A tryptophan in a helix is the most distinctive residue of this site on an ASCH domain-containing protein from Nonomuraea, where hydrophobic side chains mix with acidic ones. The binder is a nanobody. All structures and outcomes here are a model's predictions, not laboratory measurements.

Target: MLKAVTIWQPWSWAVAADLKPVENRTRATRHRGEIAIHAGKHWDEIGACDWRVMEAARSEMPLTADDPRFVFGAIIAVAELVDVTRDGPAPWAEPGQVHWLLAGVRPLADPVPCRGWQNVWDVPPDVEVVVRAQLDRKVRT

Starting nanobody: DVQLVESGGGLVQPGGSLRLSCAASESISSYKFMAWYRQGPGEQRELVAVIASDGTTKYADSVKGRFTISRDNAKNMVYLLMSNLRPEDTAVYYCNRGSRPPWGQGTQVTVSS

A model of the two together, with the target as the first chain:
């Protein structure tokens, strides 16, 4: 059963682009291994103006939600949750938060629309089938 | 590292006005933008206003029409003019460019009923 986590844009874009290997949370999770990256519907203005996100996006100005690189309300990638720590690497790890370390990012060519939930949640079976079909195409090359 | 010193906060009645100042330790003329942020008690820091080097401004919906951000490159200063203040504007106010450490100490604004 595929697990997922919801991350607001533009942060989820940075994760899916394999540029941000740390997800900052207030809570730990026991889940390890495969995790879908779900882009929530909310646009986070702090992220849009964050120097690390702006450098990753190669932008000299704050980002805007109408930029076509940002997808909302969809699973946009699958990654591996390799560890949960308070010692995550700079510059992405926020002091005083829990750092979910992500690796092995596999962006989806066709994001899969899906409602999000709080915390780590189970991807609905019909959505998981569509996600895995895309991942299988990349592996079979 | 740039150091940022915020000032101009204080206690003010609802409907009042304050002008916040941000002094930077190095020239801001090459910065593409500067911004003001605020953090209320027990809340996460939020973006209040942005001013770009070309003078373009953007504001959070909660402060549009009441706050004005400006910059003076010659004096190496960024300002936030706050008018028609409300209790919900109570926060510590910070200037920064893109949440880049180190943050300044901030300046407390308290709007008491």

Residues are numbered sequentially along each chain, not by an antibody scheme. Substitutions are always in the binder, and each mutant is made from and compared with the running best, initially the starting nanobody.

Is Gly98→Leu affinity-enhancing, affinity-reducing or neutral?

Prediction: Strongly affinity-reducing. Gly98, in CDR3, makes a backbone-to-backbone hydrogen bond with target Trp51. Leucine keeps it and adds contact with target Cys49 and Met54, but binder Arg100 loses its salt bridge to target Glu55. The added bulk may unsettle neighbouring contacts.

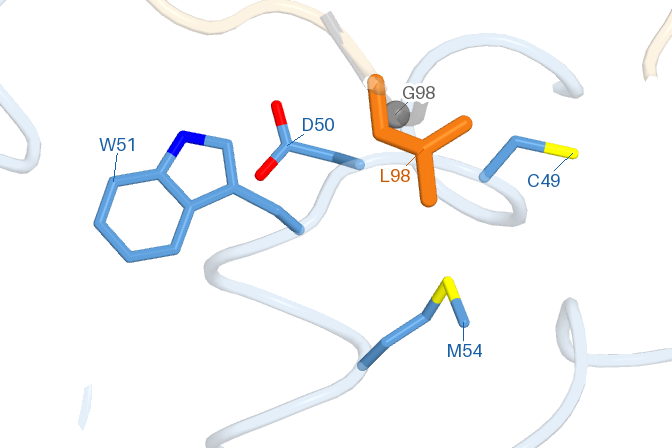
Gly98→Leu near target Cys49, Trp51 and Met54, with the old side chain gray, the new one orange and target residues blue. Dashes in these pictures mark polar contacts in a single prediction; a bond that most other predictions lack is treated as absent in the text.

How does Val50→Tyr alter recognition of the target?

Prediction: Recognition improves. In CDR2, valine only grazes target Pro62, whereas tyrosine rests against both Pro62 and Cys49. The ring plausibly covers this nonpolar patch better. This mutant becomes the running best.

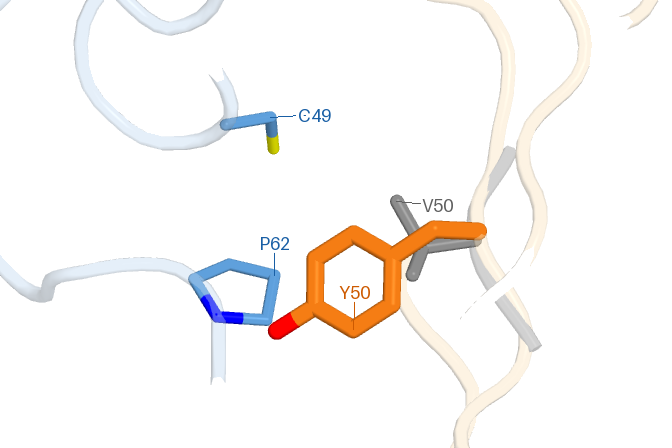
Val50→Tyr beside target Cys49 and Pro62.

Does binding shift with Gly98→Glu?

Prediction: It shifts sharply downward. The backbone bond to target Trp51 survives, and binder Ser99 gains a hydrogen bond to the backbone of target Cys49. These contacts do not explain the drop, though placing an acid near target Asp50 could be costly.

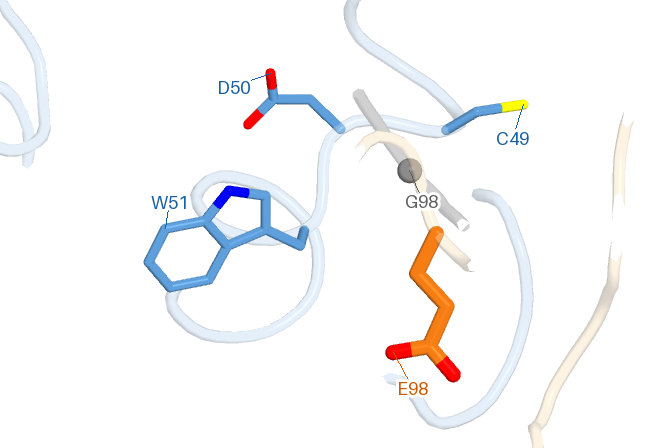
Gly98→Glu with target Cys49, Asp50 and Trp51.

Does Phe33→Val raise affinity, lower it or leave it alone?

Prediction: It raises affinity. Phe33, in CDR1, touches target Cys49, Met54 and Pro62. Valine keeps Cys49 and Pro62, while binder Lys32 takes up Met54. A smaller hydrophobic side chain may let its neighbour settle closer. Val33 joins the running best.

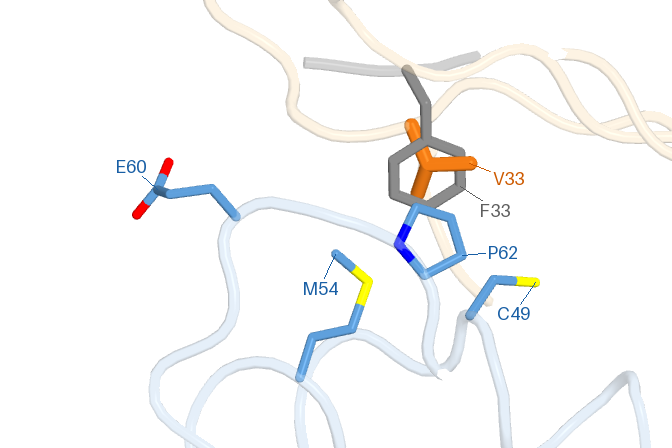
Phe33→Val among target Cys49, Met54, Glu60 and Pro62.

How do Asp54→Ser, Thr56→Lys and Gly98→Glu together affect recognition?

Prediction: Recognition worsens greatly. In CDR2, Ser54 retains little of the aspartate's contact with target Met61, while Lys56 leans on that methionine, which threonine only brushed. Glu98 lies against target Trp51 and Met54, and binder Arg45 and Ser99 engage target Ile46. These gains leave the decline unexplained, and no single substitution can be blamed.

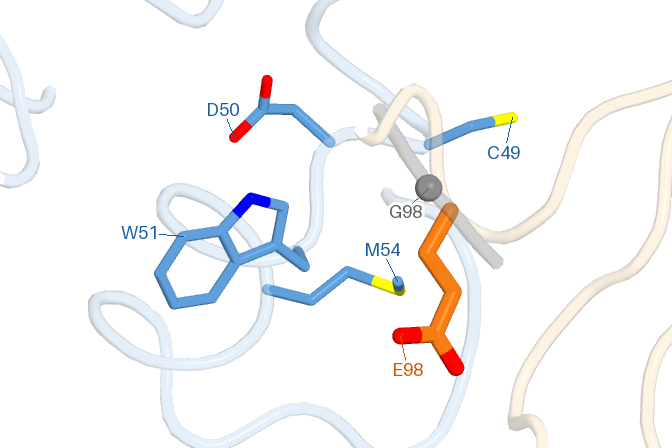
Gly98→Glu with target Cys49, Asp50, Trp51 and Met54.

Which way, if any, does binding move with Tyr50→Met?

Prediction: It moves downward. Tyrosine, in the running best, contacts target Pro62. Methionine reaches both Pro62 and Cys49, but binder Leu47, in the framework, loses target Glu45. A flexible chain may fit less well than the ring despite its reach.

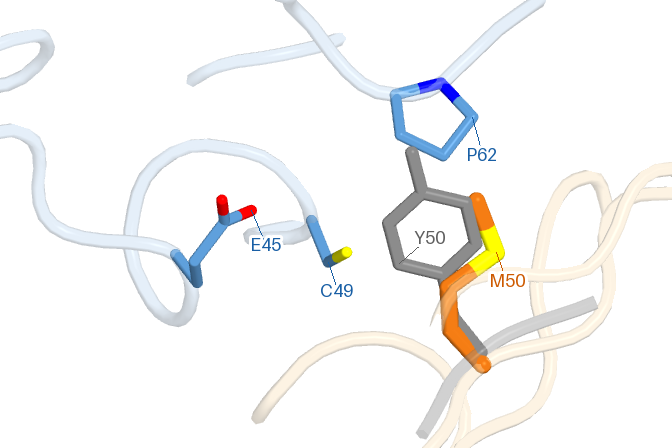
Tyr50→Met near target Glu45, Cys49 and Pro62.

How would you classify the effect of Ala52→Trp on affinity?

Prediction: Strongly affinity-reducing. Ala52, in CDR2, sits against target Met61. With tryptophan, the model cannot place the binder reliably, so there are no new contacts to interpret. Most likely the large ring has no room.

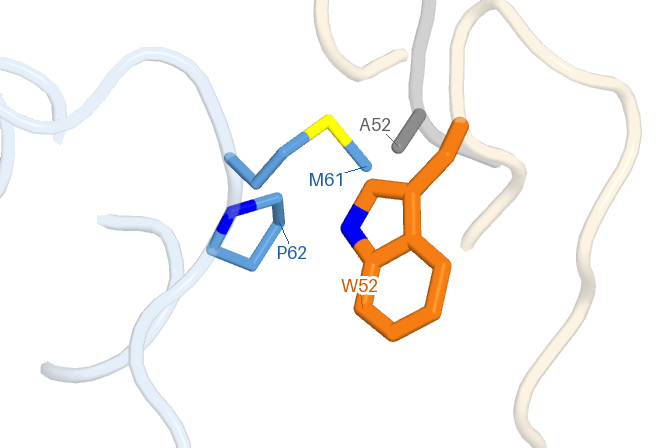
Ala52→Trp beside target Met61 and Pro62.

What does Tyr50→Ser do to recognition?

Prediction: Recognition is essentially unchanged, and Tyr50 stays. Serine gives up target Pro62 and only skims Cys49, which binder Val33 also loses. The contacts do not explain why this is tolerated when methionine is not, but the ring appears dispensable in this background.

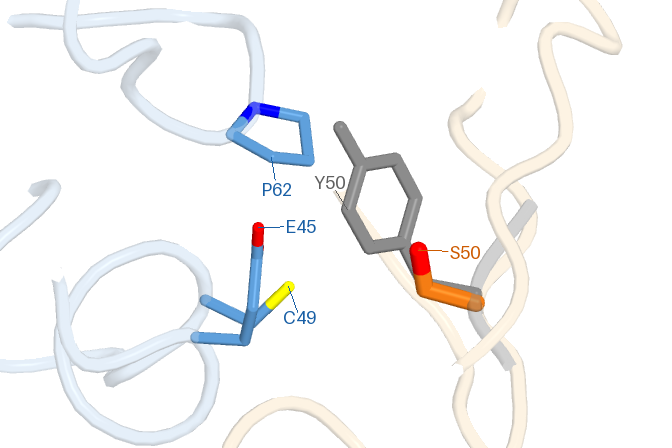
Tyr50→Ser near target Glu45, Cys49 and Pro62.

Can you say how binding shifts with Lys32→Arg, Gly98→Lys and Arg100→Ile combined?

Prediction: It shifts far downward. In the running best, Lys32 forms salt bridges with target Glu55 and Glu60, while Gly98 and Arg100 hold target Trp51. The mutant has no dependable modelled placement. CDR1 and CDR3 change at once, so the cause cannot be singled out.

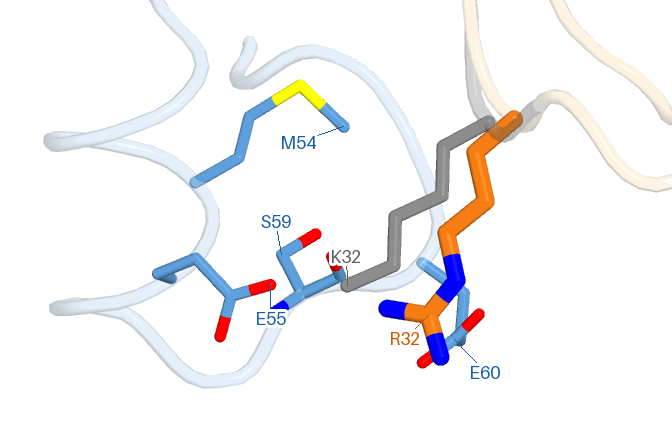
Lys32→Arg, laid onto the earlier design's pose, with target Met54, Glu55, Ser59 and Glu60.

Is Gly98→Thr favourable, unfavourable or neutral for affinity?

Prediction: Unfavourable. Threonine preserves the backbone bond and touches target Cys49, Trp51 and Met54. However, binder Lys32, Val33 and Asp54 lose target Met54, Cys49 and Met61, respectively. As with leucine, local gains seem to come at the expense of fit elsewhere.

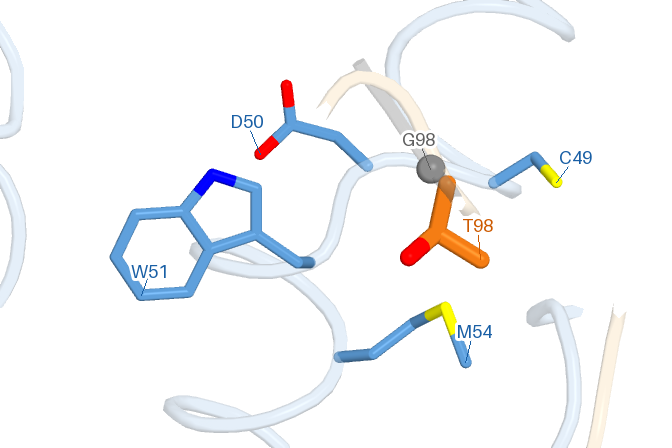
Gly98→Thr among target Cys49, Asp50, Trp51 and Met54.

How is recognition altered by Thr56→Lys, Gly98→Glu and Ser99→Asn together?

Prediction: Recognition improves, and all three substitutions enter the running best. Ser99, in CDR3, made only glancing contacts; asparagine nestles against target Ile46 and Asp50 and hydrogen-bonds to the latter. Glu98 keeps the backbone bond and lies against target Trp51 and Met54. Lys56 has no lasting contact, and binder Ala52 loses target Met61.

The earlier mutant with Lys56 and Glu98 had serine at both 54 and 99. Asn99 may therefore help accommodate Glu98, but keeping Asp54 could also matter, and neither is isolated.

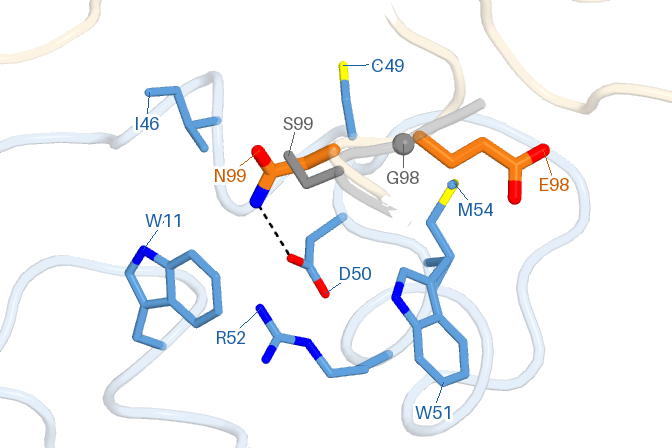
Ser99→Asn and Gly98→Glu with target residues including Ile46, Asp50, Trp51 and Met54.

Does Val33→Asn shift binding?

Prediction: It shifts steeply downward. Asparagine keeps target Pro62 and hydrogen-bonds to the backbone of Glu60, but abandons Cys49. Binder Leu47 loses target Ile46 and Cys49, and binder Lys32 loses target Met54. A polar amide seems a poor match for this nonpolar patch.

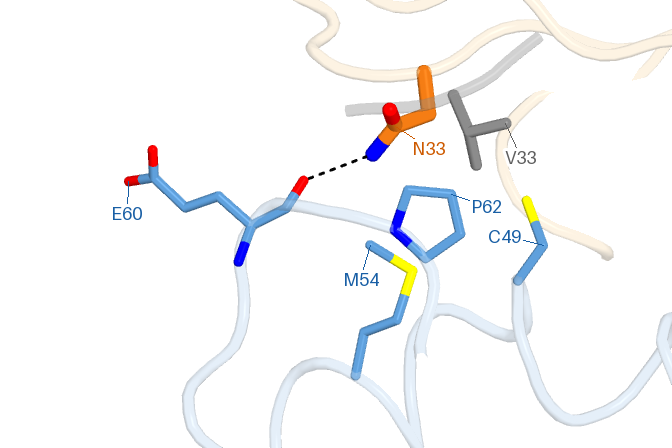
Val33→Asn among target Cys49, Met54, Glu60 and Pro62.

Does Asp54→Trp enhance affinity, reduce it or do neither?

Prediction: It reduces affinity. Both side chains meet target Met61, so the ring finds no new partner. Binder Val33 gains target Met54, but binder Leu47, Ala52 and Glu98 lose target Ile46, Pro62 and Met54, respectively. The bulk may nudge the nanobody out of position.

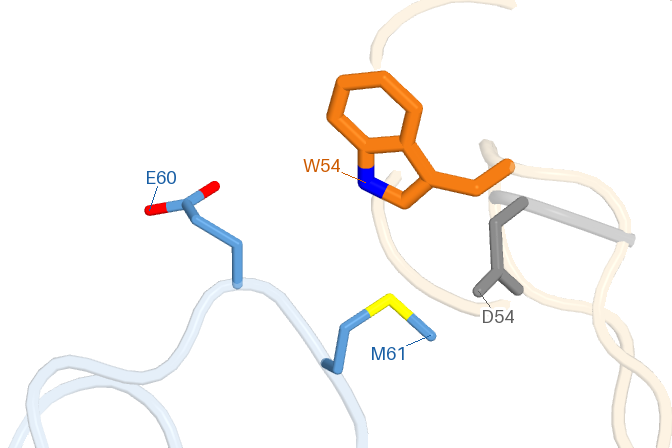
Asp54→Trp beside target Glu60 and Met61.

How does recognition respond to Lys32→Pro, Val33→Phe and Lys58→Arg together?

Prediction: Recognition worsens markedly. Proline still touches target Glu60, but forfeits lysine's salt bridge to it, the hydrogen bond to the Ser59 backbone and contact with Met54. Phe33 picks up target Met54, and Arg58, in CDR2, keeps the salt bridge to target Glu45. Binder Leu47, Ala52 and Asp54 also lose contacts. Losing Lys32 and restoring the bulkier Phe33 could both contribute.

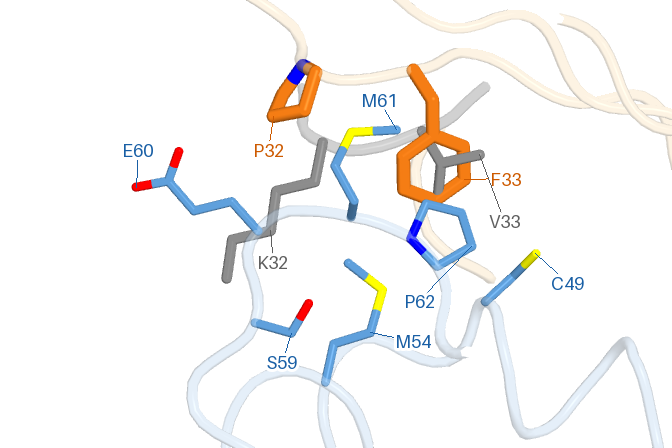
Val33→Phe and Lys32→Pro with target residues including Cys49, Met54, Glu60 and Pro62.

What shift in binding, if any, comes with Lys32→Met?

Prediction: A downward one. Methionine has a similar length and still meets target Glu60, but the salt bridge, the hydrogen bond to target Ser59 and contact with target Met54 disappear. Binder Leu47 and Ala52 lose contacts too. This suggests that lysine's charged tip matters.

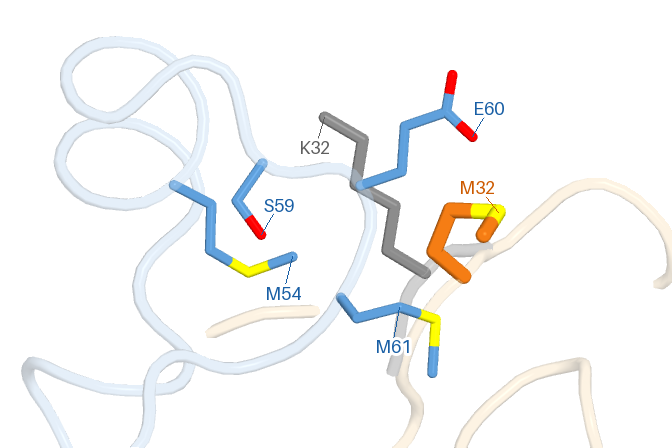
Lys32→Met near target Met54, Ser59, Glu60 and Met61.

Is Lys58→Asn affinity-enhancing, affinity-reducing or neutral?

Prediction: Roughly neutral, so Lys58 stays. Lysine lies along target Glu45 and forms a salt bridge with it; asparagine offers a hydrogen bond instead. An uncharged polar partner apparently suffices here.

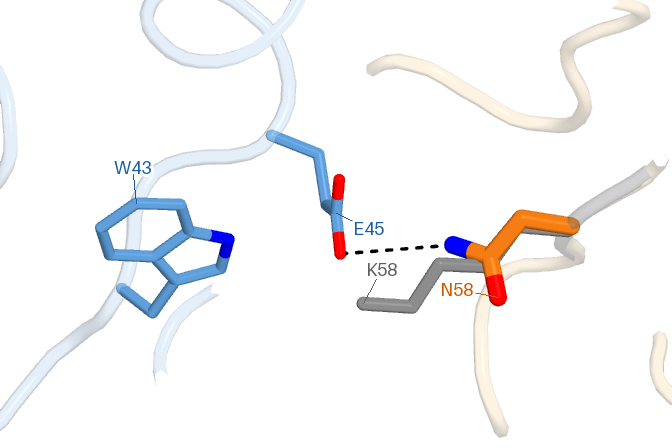
Lys58→Asn beside target Trp43 and Glu45.

How does Asn99→Phe change recognition?

Prediction: Recognition worsens greatly. Phenylalanine still contacts target Ile46 and Asp50 but cannot supply the hydrogen bond to Asp50. Binder Val33 gains target Met54, yet binder Leu47 and Tyr50 lose target Cys49, and Leu47 also loses Ile46. The ring probably crowds the site and leaves the acid without a partner.

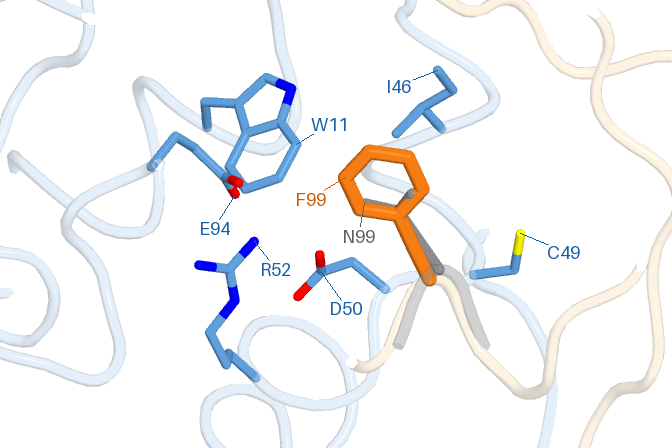
Asn99→Phe with target residues including Trp11, Ile46, Asp50 and Arg52.

The overall best carries Phe33→Val, Val50→Tyr, Thr56→Lys, Gly98→Glu and Ser99→Asn. It is predicted to bind far better than the starting nanobody, with a confidently modelled interface.

Final nanobody: DVQLVESGGGLVQPGGSLRLSCAASESISSYKVMAWYRQGPGEQRELVAYIASDGKTKYADSVKGRFTISRDNAKNMVYLLMSNLRPEDTAVYYCNRENRPPWGQGTQVTVSS

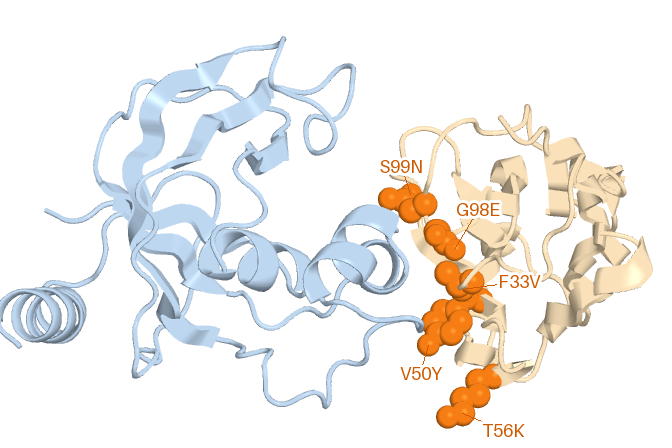
The final complex, with the target pale blue, the binder pale orange and side chains that differ from the start as orange spheres.

What does this target want from a binder? The predictions favor nonpolar cover for target Ile46, Cys49 and Pro62, supplied by framework Tyr37 and Leu47, a compact valine at 33, a small alanine at 52 and tyrosine at 50, where serine does about as well. They favor polar partners for the target's acids: lysine at 32 for Glu60, asparagine at 99 for Asp50, and lysine or asparagine at 58 for Glu45. Target Trp51 is held by binder Arg100 and the backbone of position 98, where glutamate is favored only in company with Lys56, Asn99 and the retained Asp54.

The predictions argue against large rings at binder positions 33, 52, 54 and 99, a polar amide at 33, methionine at 50, removing the charge at 32, and replacing Gly98 on its own.